Antibody design against a helical face of MntR

The surface this binder covers is built mostly from helices, with a short stretch of loop, and it mixes charged side chains with aliphatic and aromatic ones. It belongs to MntR, a bacterial transcriptional regulator. The binder is an antibody Fv with a heavy chain (HC) and a light chain (LC), each numbered sequentially rather than by an antibody convention. Residues without an HC or LC label belong to the target.

Target sequence: MRESGEDYLEAILTLEHEHKAVRLTDIALHLGVTKPSVNRAMKVLQADGYIHQESYGTIELTPKGRLKAAQVFRRHTVLTTFLSSILGVDSETAEAEACRMEHVLSSDTMERLSAFVENSKTQP

Starting design: VH: EVQLVESGGGLVKPGGSLKLSCAASGFTFSSYKMSWVRQTPEKRLELVAHISKDGSYTYYPDTVKGRFTISRDNAKNTLYLQMSSLKSEDTAMYYCTRFGLRSGKLGYWGQGTTLTVSS VL: DIVMTQSHKFMSTSVGDRVSITCKASQDVYVFLAWYQQRPGQSPKLLIYSYFARNTGVPDRFTGSGSGTDFTFTISSVQAEDLAVYYCQQYDEIPFTFGGGTKLEIK

A model of the two together, with the target as the first chain:
Amino acid sequence: MRESGEDYLEAILTLEHEHKAVRLTDIALHLGVTKPSVNRAMKVLQADGYIHQESYGTIELTPKGRLKAAQVFRRHTVLTTFLSSILGVDSETAEAEACRMEHVLSSDTMERLSAFVENSKTQP
Amino acid sequence: EVQLVESGGGLVKPGGSLKLSCAASGFTFSSYKMSWVRQTPEKRLELVAHISKDGSYTYYPDTVKGRFTISRDNAKNTLYLQMSSLKSEDTAMYYCTRFGLRSGKLGYWGQGTTLTVSS
Amino acid sequence: DIVMTQSHKFMSTSVGDRVSITCKASQDVYVFLAWYQQRPGQSPKLLIYSYFARNTGVPDRFTGSGSGTDFTFTISSVQAEDLAVYYCQQYDEIPFTFGGGTKLEIK
């Protein structure tokens, strides 16, 4: 999956936490992108089985989409924890910077970082 | 330093109305989603209202829908809860809470203000 | 609504002991689970989010673990100041719901 696809899945999951229904306009506002751009991205994600698009622009995550979005959130949490708990960065700054960092790290680097963070937390 | 200071609680008879306020400081208020969470005398915690950062979306559980209205004034860094048709079940400590940037975790809580609904 | 169940309302322990508090969700909440501490006379304080991540300033003795529907909050070496009520909370789906709380008593 491309980085932009992960950003859209993350946005949909975030909005589902707070909204009973997620609309294309909600996603556009959340990400700061145009509604046509959101619509194109939703067509791709639907074709790949990550979402269902209901009538009038309502979006729902499939089980596959929800699992993928949750994995993206877990990676962001690992990065935020590294920056805040290990490096001492303010937690709100760490959250913002973690979102930017994940796009530049390889999956191998992320796995190693996750293992490092997990070992640091499980041993006093 | 993030601060949330609630005010406006008090004693009200059933059927009455009351408006709570929460003064926010130490952060960019308009960038954060906010909620009211109450703690009943039985020490149960429950969400009673949620509002998006620009106020365009609100959520209420069925127990208060139609009776409570959450609002915000981003120019005054203030969150509000207008309560009407109050019932004895609404007796609780009411907390102003701020969400994290990305999720529904409630990282900051005010000291709370007490509402008592009694004949 | 998602029901969060903390099966033990009270737990008694001694300083230095390891204690674990459990929380069960009525459906999969994925990683979106938080733990709060409420000391007597204080507001709730966020300790753990994303089921395992410590919030800023939270001591290492507090840990979270679990999966999907079954979550555990552990204090590795209880201290006197840990006398509090501990709540779990899901934030996967609004309304965000809380467990009934577990009061930790220090002998």

All structures and binding changes here are computed predictions, not measurements. Each mutant is made from and compared with the parent, the best design so far. The first parent is the starting design, which has no reliable placement on MntR.

Mutant 1. Changing LC Ala53 to Leu and LC Thr56 to Asn, both in CDR-L2, is predicted to be damaging. One substitution adds hydrophobic bulk and the other exchanges polar groups. Neither parent nor mutant docks convincingly, so contacts cannot explain the result.

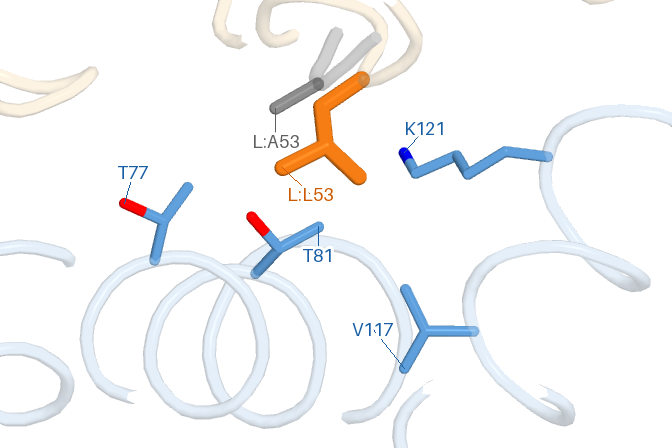
LC Ala53 to Leu, with the old side chain gray, the new one orange, and target Thr77, Thr81, Val117 and Lys121 blue. Each close-up shows one of several predicted models, with close polar atoms joined by dashes; some don't hold up in repeat predictions, and the text doesn't count them.

Mutant 2. On its own, LC Ala53 to Leu is also predicted to be damaging. The leucine is therefore unfavorable even without the asparagine, though the placement remains too uncertain to say why.

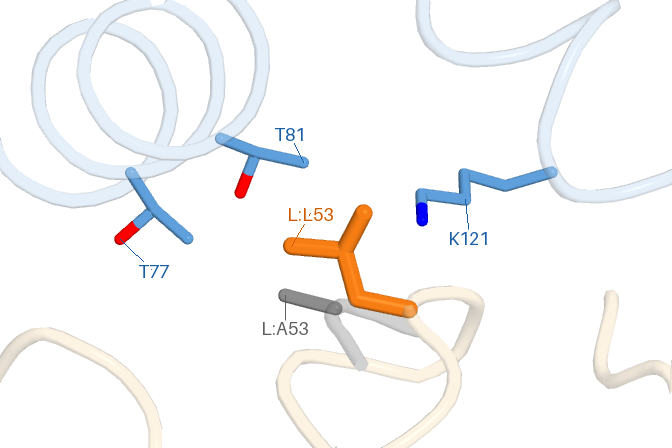
LC Ala53 to Leu, shown with target Thr77, Thr81 and Lys121.

Mutant 3. HC Tyr32 to Lys in CDR-H1 comes with LC Tyr30 to Trp in CDR-L1, and the predicted effect is damaging. One aromatic ring gives way to a flexible cation while the other grows. Without a dependable structure or separate tests, neither can be blamed.

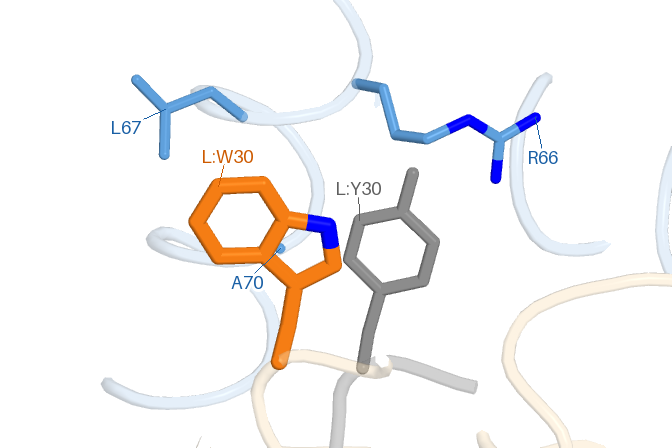
LC Tyr30 to Trp, shown with target Arg66, Leu67 and Ala70.

Mutant 4. In CDR-H2, HC Tyr57 to Phe is predicted to be damaging. Only a hydroxyl is removed, which suggests that this polar group is useful, but the complex is too poorly defined to identify a partner for it. The starting design remains the parent.

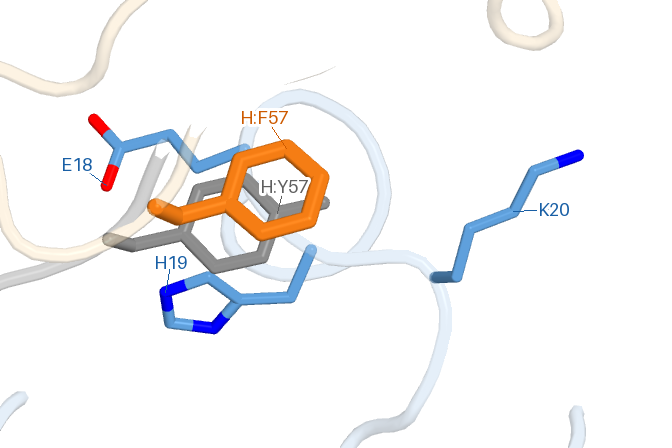
HC Tyr57 to Phe, shown with target Glu18, His19 and Lys20.

Mutant 5. Two neighboring CDR-L1 substitutions, LC Tyr30 to Leu and LC Val31 to Gln, are predicted to be strongly advantageous. The binder now takes up a defined position. LC Leu30 rests against Arg66, while LC Gln31 lies against Ala70 and hydrogen bonds to its backbone. Glutamine reaches farther than valine and offers an amide, which may help fix the loop on this helix, although the gain belongs to the pair. This mutant becomes the parent.

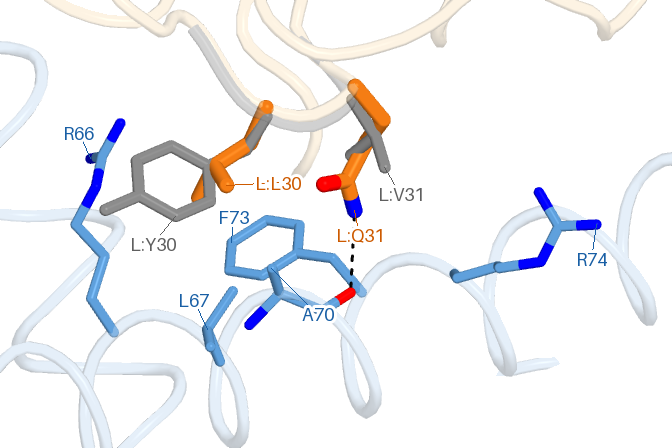
LC Tyr30 to Leu and LC Val31 to Gln, shown with target Arg66, Leu67, Ala70, Phe73 and Arg74.

Mutant 6. The model rates HC Leu106 to Lys, in CDR-H3, as damaging. Neither side chain keeps up a contact with MntR, but elsewhere LC Phe96 loses its packing against His17. The effect is probably indirect: a charge in place of a hydrophobic residue may disturb how the binding loops are supported.

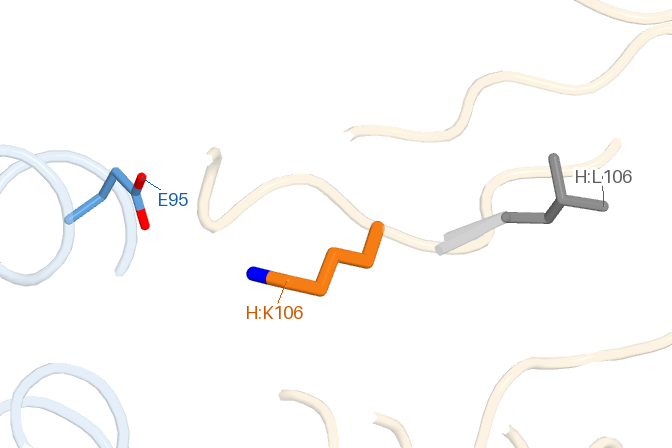
HC Leu106 to Lys, shown with target Glu95 and with the old binder superimposed on the new pose.

Mutant 7. LC Leu30 to Asp, together with LC Tyr49 to Thr in the framework, is predicted to be damaging. The old residues touch Arg66 and Thr77 respectively, and neither replacement holds on to the target. Aspartate might be expected to pair with Arg66, but no salt bridge forms. The binder shifts, separating LC Gln31 from Ala70 and LC Phe32 from Leu13. New contacts, from HC Asp54 to Leu29 and from LC Tyr51 to Thr77 and Lys121, apparently fail to compensate.

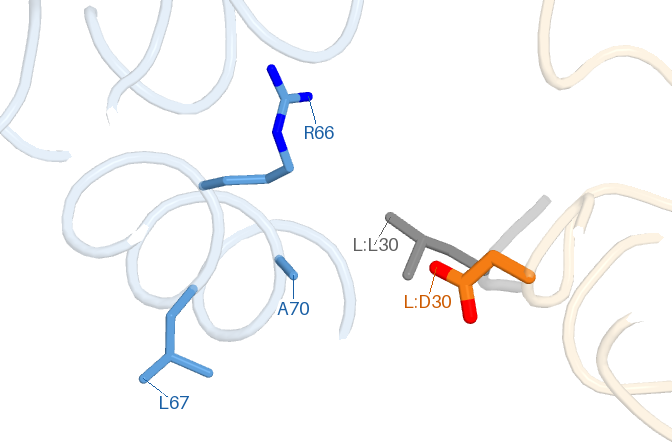
LC Leu30 to Asp, shown with target Arg66, Leu67 and Ala70.

Mutant 8. Shortening LC Ile94 to Ala in CDR-L3 is damaging in the prediction. The isoleucine packs against His17 and Glu18, and its backbone hydrogen bonds to Lys20 and to the backbone of His17. Alanine keeps only the bond to His17. The larger side chain seems both to cover target surface and to position its own main chain.

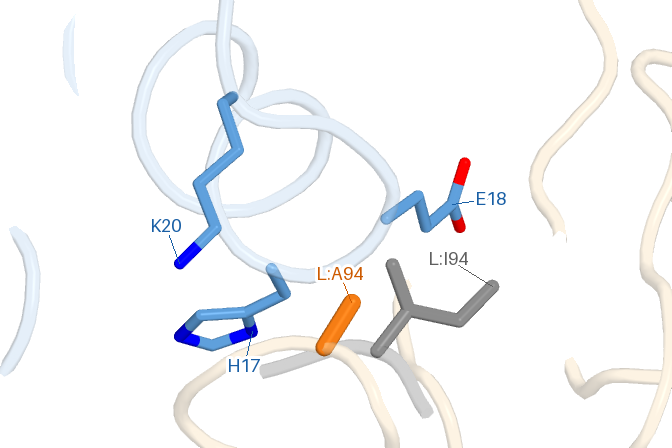
LC Ile94 to Ala, shown with target His17, Glu18 and Lys20.

Mutant 9. LC Leu30 to Tyr with LC Phe52 to Asp is predicted to be tolerated, leaving binding about level. The tyrosine meets Arg66 as the leucine does. In CDR-L2, the phenylalanine's packing against Thr77, Val78 and Lys121 is exchanged for salt bridges to Arg74 and Lys121, plus a hydrogen bond from the aspartate's backbone to Lys121. However, the new carboxylate also lies near the negative Glu118. Elsewhere, HC Arg102 gains packing against Glu10, and LC Ile94 loses its packing against His17. Gains and costs plausibly cancel, and the parent is retained.

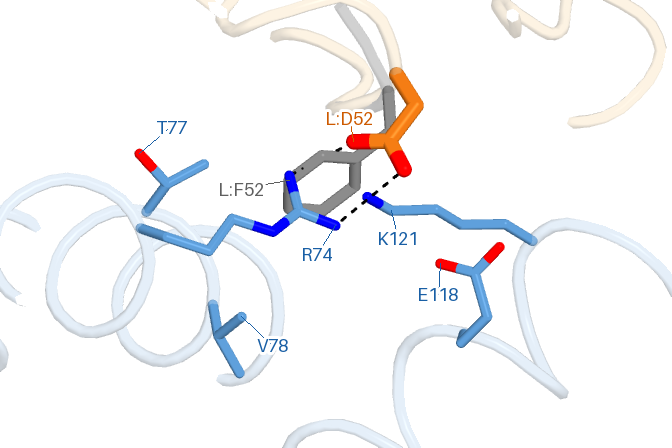
LC Phe52 to Asp, shown with target Arg74, Thr77, Val78, Glu118 and Lys121.

Mutant 10. Combining HC Tyr32 to Lys with HC Arg102 to Thr is predicted to be damaging. HC position 32 has no lasting target contact in either form. HC Arg102, however, reaches from CDR-H3 to form salt bridges with Glu10 and Glu102, and it both packs against and hydrogen bonds to His76. Short, neutral threonine merely grazes Thr14, Phe73 and His76. HC His50 gains a bond to the Glu18 backbone and LC Ile94 meets His19, evidently too little in return. Losing the arginine is the likelier cause, though it is not tested alone.

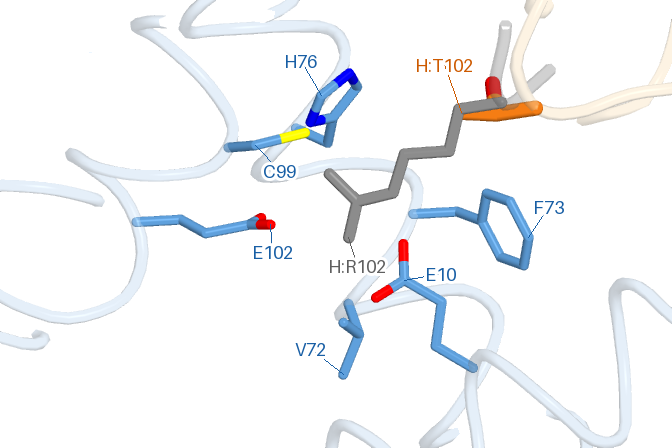
HC Arg102 to Thr, shown with target Glu10, Val72, Phe73, His76, Cys99 and Glu102.

Mutant 11. HC Lys33 to Gly, in CDR-H1, is predicted to be advantageous. The lysine lies along Glu18 and forms a salt bridge with it, whereas glycine hardly reaches it. HC His50 now hydrogen bonds to Glu18, and LC Ile94 trades packing against His17 for packing against Lys20. A surface salt bridge can be worth little once both charges shed water and lose mobility, and removing the lysine may let its neighbors fit better. This mutant becomes the parent.

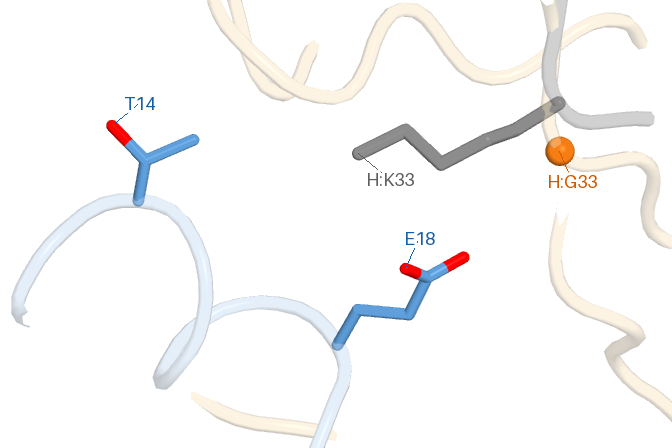
HC Lys33 to Gly, shown with target Thr14 and Glu18.

Mutant 12. For HC Leu101 to Phe with LC Ile94 to Ala, the predicted outcome is damaging. In CDR-H3, the leucine sits against Thr14 and Glu18, but the bulkier phenylalanine meets Glu95 instead. The alanine loses the isoleucine's packing against Glu18 and Lys20 and its backbone bonds to His17 and Lys20. The bond from HC His50 to Glu18 also goes, while HC Tyr57 gains packing against Lys20. Since the alanine alone is unfavorable in mutant 8, the phenylalanine's share is unclear.

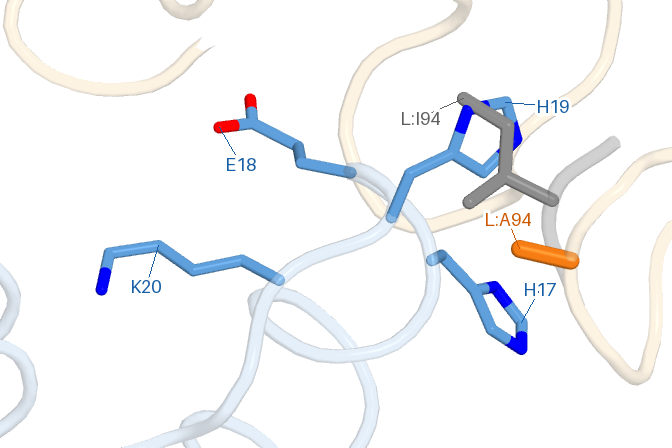
LC Ile94 to Ala, shown with target His17, Glu18, His19 and Lys20.

Mutant 13. LC Leu30 to Tyr joins LC Asp92 to Leu in CDR-L3, a pairing predicted to be strongly advantageous. The tyrosine spreads across Arg66, Leu67 and Ala70, where the leucine reaches only Arg66. LC position 92 gives up its salt bridge with Arg66 but keeps its backbone bond to His17. The binder shifts, and CDR-H2 is reseated. HC His50 leaves Glu18 to bond with the His17 backbone, HC Ser52 and the backbone of HC Lys53 engage Glu18, and HC Tyr57 loses a bond to the Lys20 backbone. The same tyrosine accompanies no net gain in mutant 9, so the benefit may depend on LC Leu92 or on the combination. Both substitutions pass into the new parent.

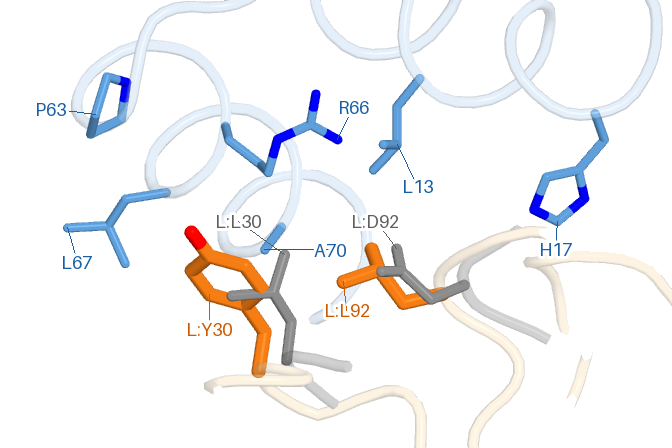
LC Leu30 to Tyr and LC Asp92 to Leu, shown with target Leu13, His17, Pro63, Arg66, Leu67 and Ala70.

Mutant 14. Within CDR-H3, HC Leu101 to Phe and HC Lys105 to Glu are predicted to be severely damaging. In this parent the leucine nestles among Leu13, His17 and Phe73, while the phenylalanine finds no stable partner. CDR-H2 also loses contacts gained in mutant 13 and returns to earlier ones. A rigid ring may fit this site poorly. HC position 105 has no persistent target contact before or after, but its charge reversal could still act through the loop.

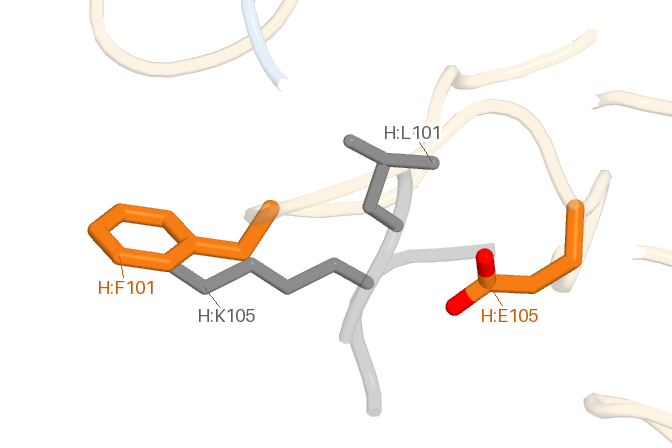
HC Leu101 to Phe and HC Lys105 to Glu, with the old binder superimposed on the new pose and no target residue near enough to draw.

Mutant 15. Changing LC Glu93 to Lys and LC Ile94 to Ala in CDR-L3 has a severely damaging predicted effect. The glutamate only brushes His17, and the lysine makes no sustained contact. The alanine touches His19, where the isoleucine covers His17. HC His50 loses its bond to the His17 backbone and HC Lys53 releases Glu18. A new backbone bond from HC Arg102 to His17 and packing of LC Phe52 against Lys121 do not appear to offset this. The result fits a need for bulk at LC position 94, although the charge reversal may contribute.

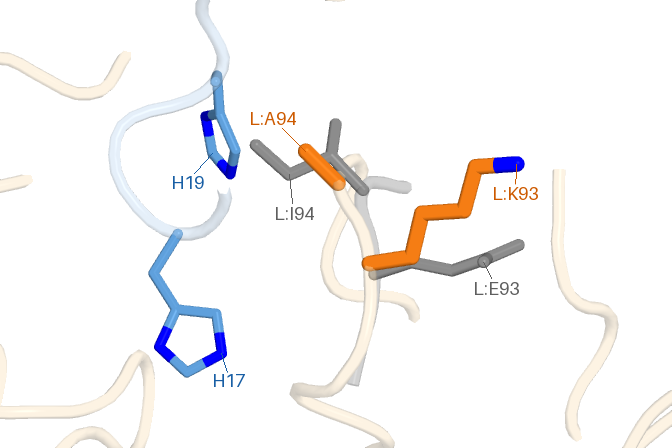
LC Glu93 to Lys and LC Ile94 to Ala, shown with target His17 and His19.

The best design overall is mutant 13: VH: EVQLVESGGGLVKPGGSLKLSCAASGFTFSSYGMSWVRQTPEKRLELVAHISKDGSYTYYPDTVKGRFTISRDNAKNTLYLQMSSLKSEDTAMYYCTRFGLRSGKLGYWGQGTTLTVSS VL: DIVMTQSHKFMSTSVGDRVSITCKASQDVYQFLAWYQQRPGQSPKLLIYSYFARNTGVPDRFTGSGSGTDFTFTISSVQAEDLAVYYCQQYLEIPFTFGGGTKLEIK

It differs from the start by HC Lys33 to Gly, LC Val31 to Gln and LC Asp92 to Leu, since LC position 30 has returned to tyrosine. Its interface is modelled with confidence, and its predicted binding is far better than that of the starting design.

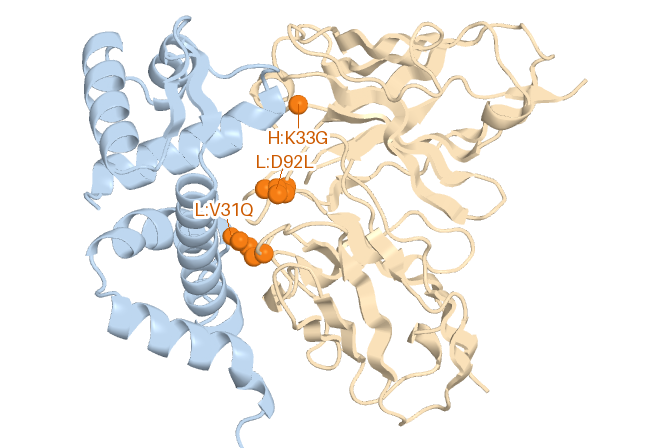
The whole final complex, with the target pale blue, the binder pale orange and the side chains that differ from the start as orange spheres.

On this face of MntR, the predictions favor broad packing supported by well-placed polar groups. Along the helix bearing Arg66 and Ala70, they favor LC Tyr30 in combination with nonpolar LC Leu92, an amide at LC Gln31 to bond with the target backbone, and an aromatic LC Phe32 against Leu13, Ala70 and Phe73. LC Phe52 covers Thr77 and Val78, although aspartate is tolerated there in the pairing tried.

In CDR-H3, the modelled preference is for aliphatic HC Leu101 against Leu13, His17 and Phe73, and for long, positive HC Arg102 to reach Glu10 and Glu102. The stretch from His17 to Lys20 is held by hydrophobic LC Ile94 and LC Phe96, aromatic HC Tyr57, and hydrogen bonds from HC His50 and the HC Lys53 backbone. Nearby, glycine is favored over lysine at HC position 33.

The predictions argue against trimming LC Ile94, putting lysine at HC position 106 and, from paired substitutions only, enlarging HC Leu101 or shortening HC Arg102. They also discourage pursuing salt bridges for their own sake: those to Glu18 and Arg66 are given up as predicted binding improves, so a charge pair should be judged by how the surrounding interface fits.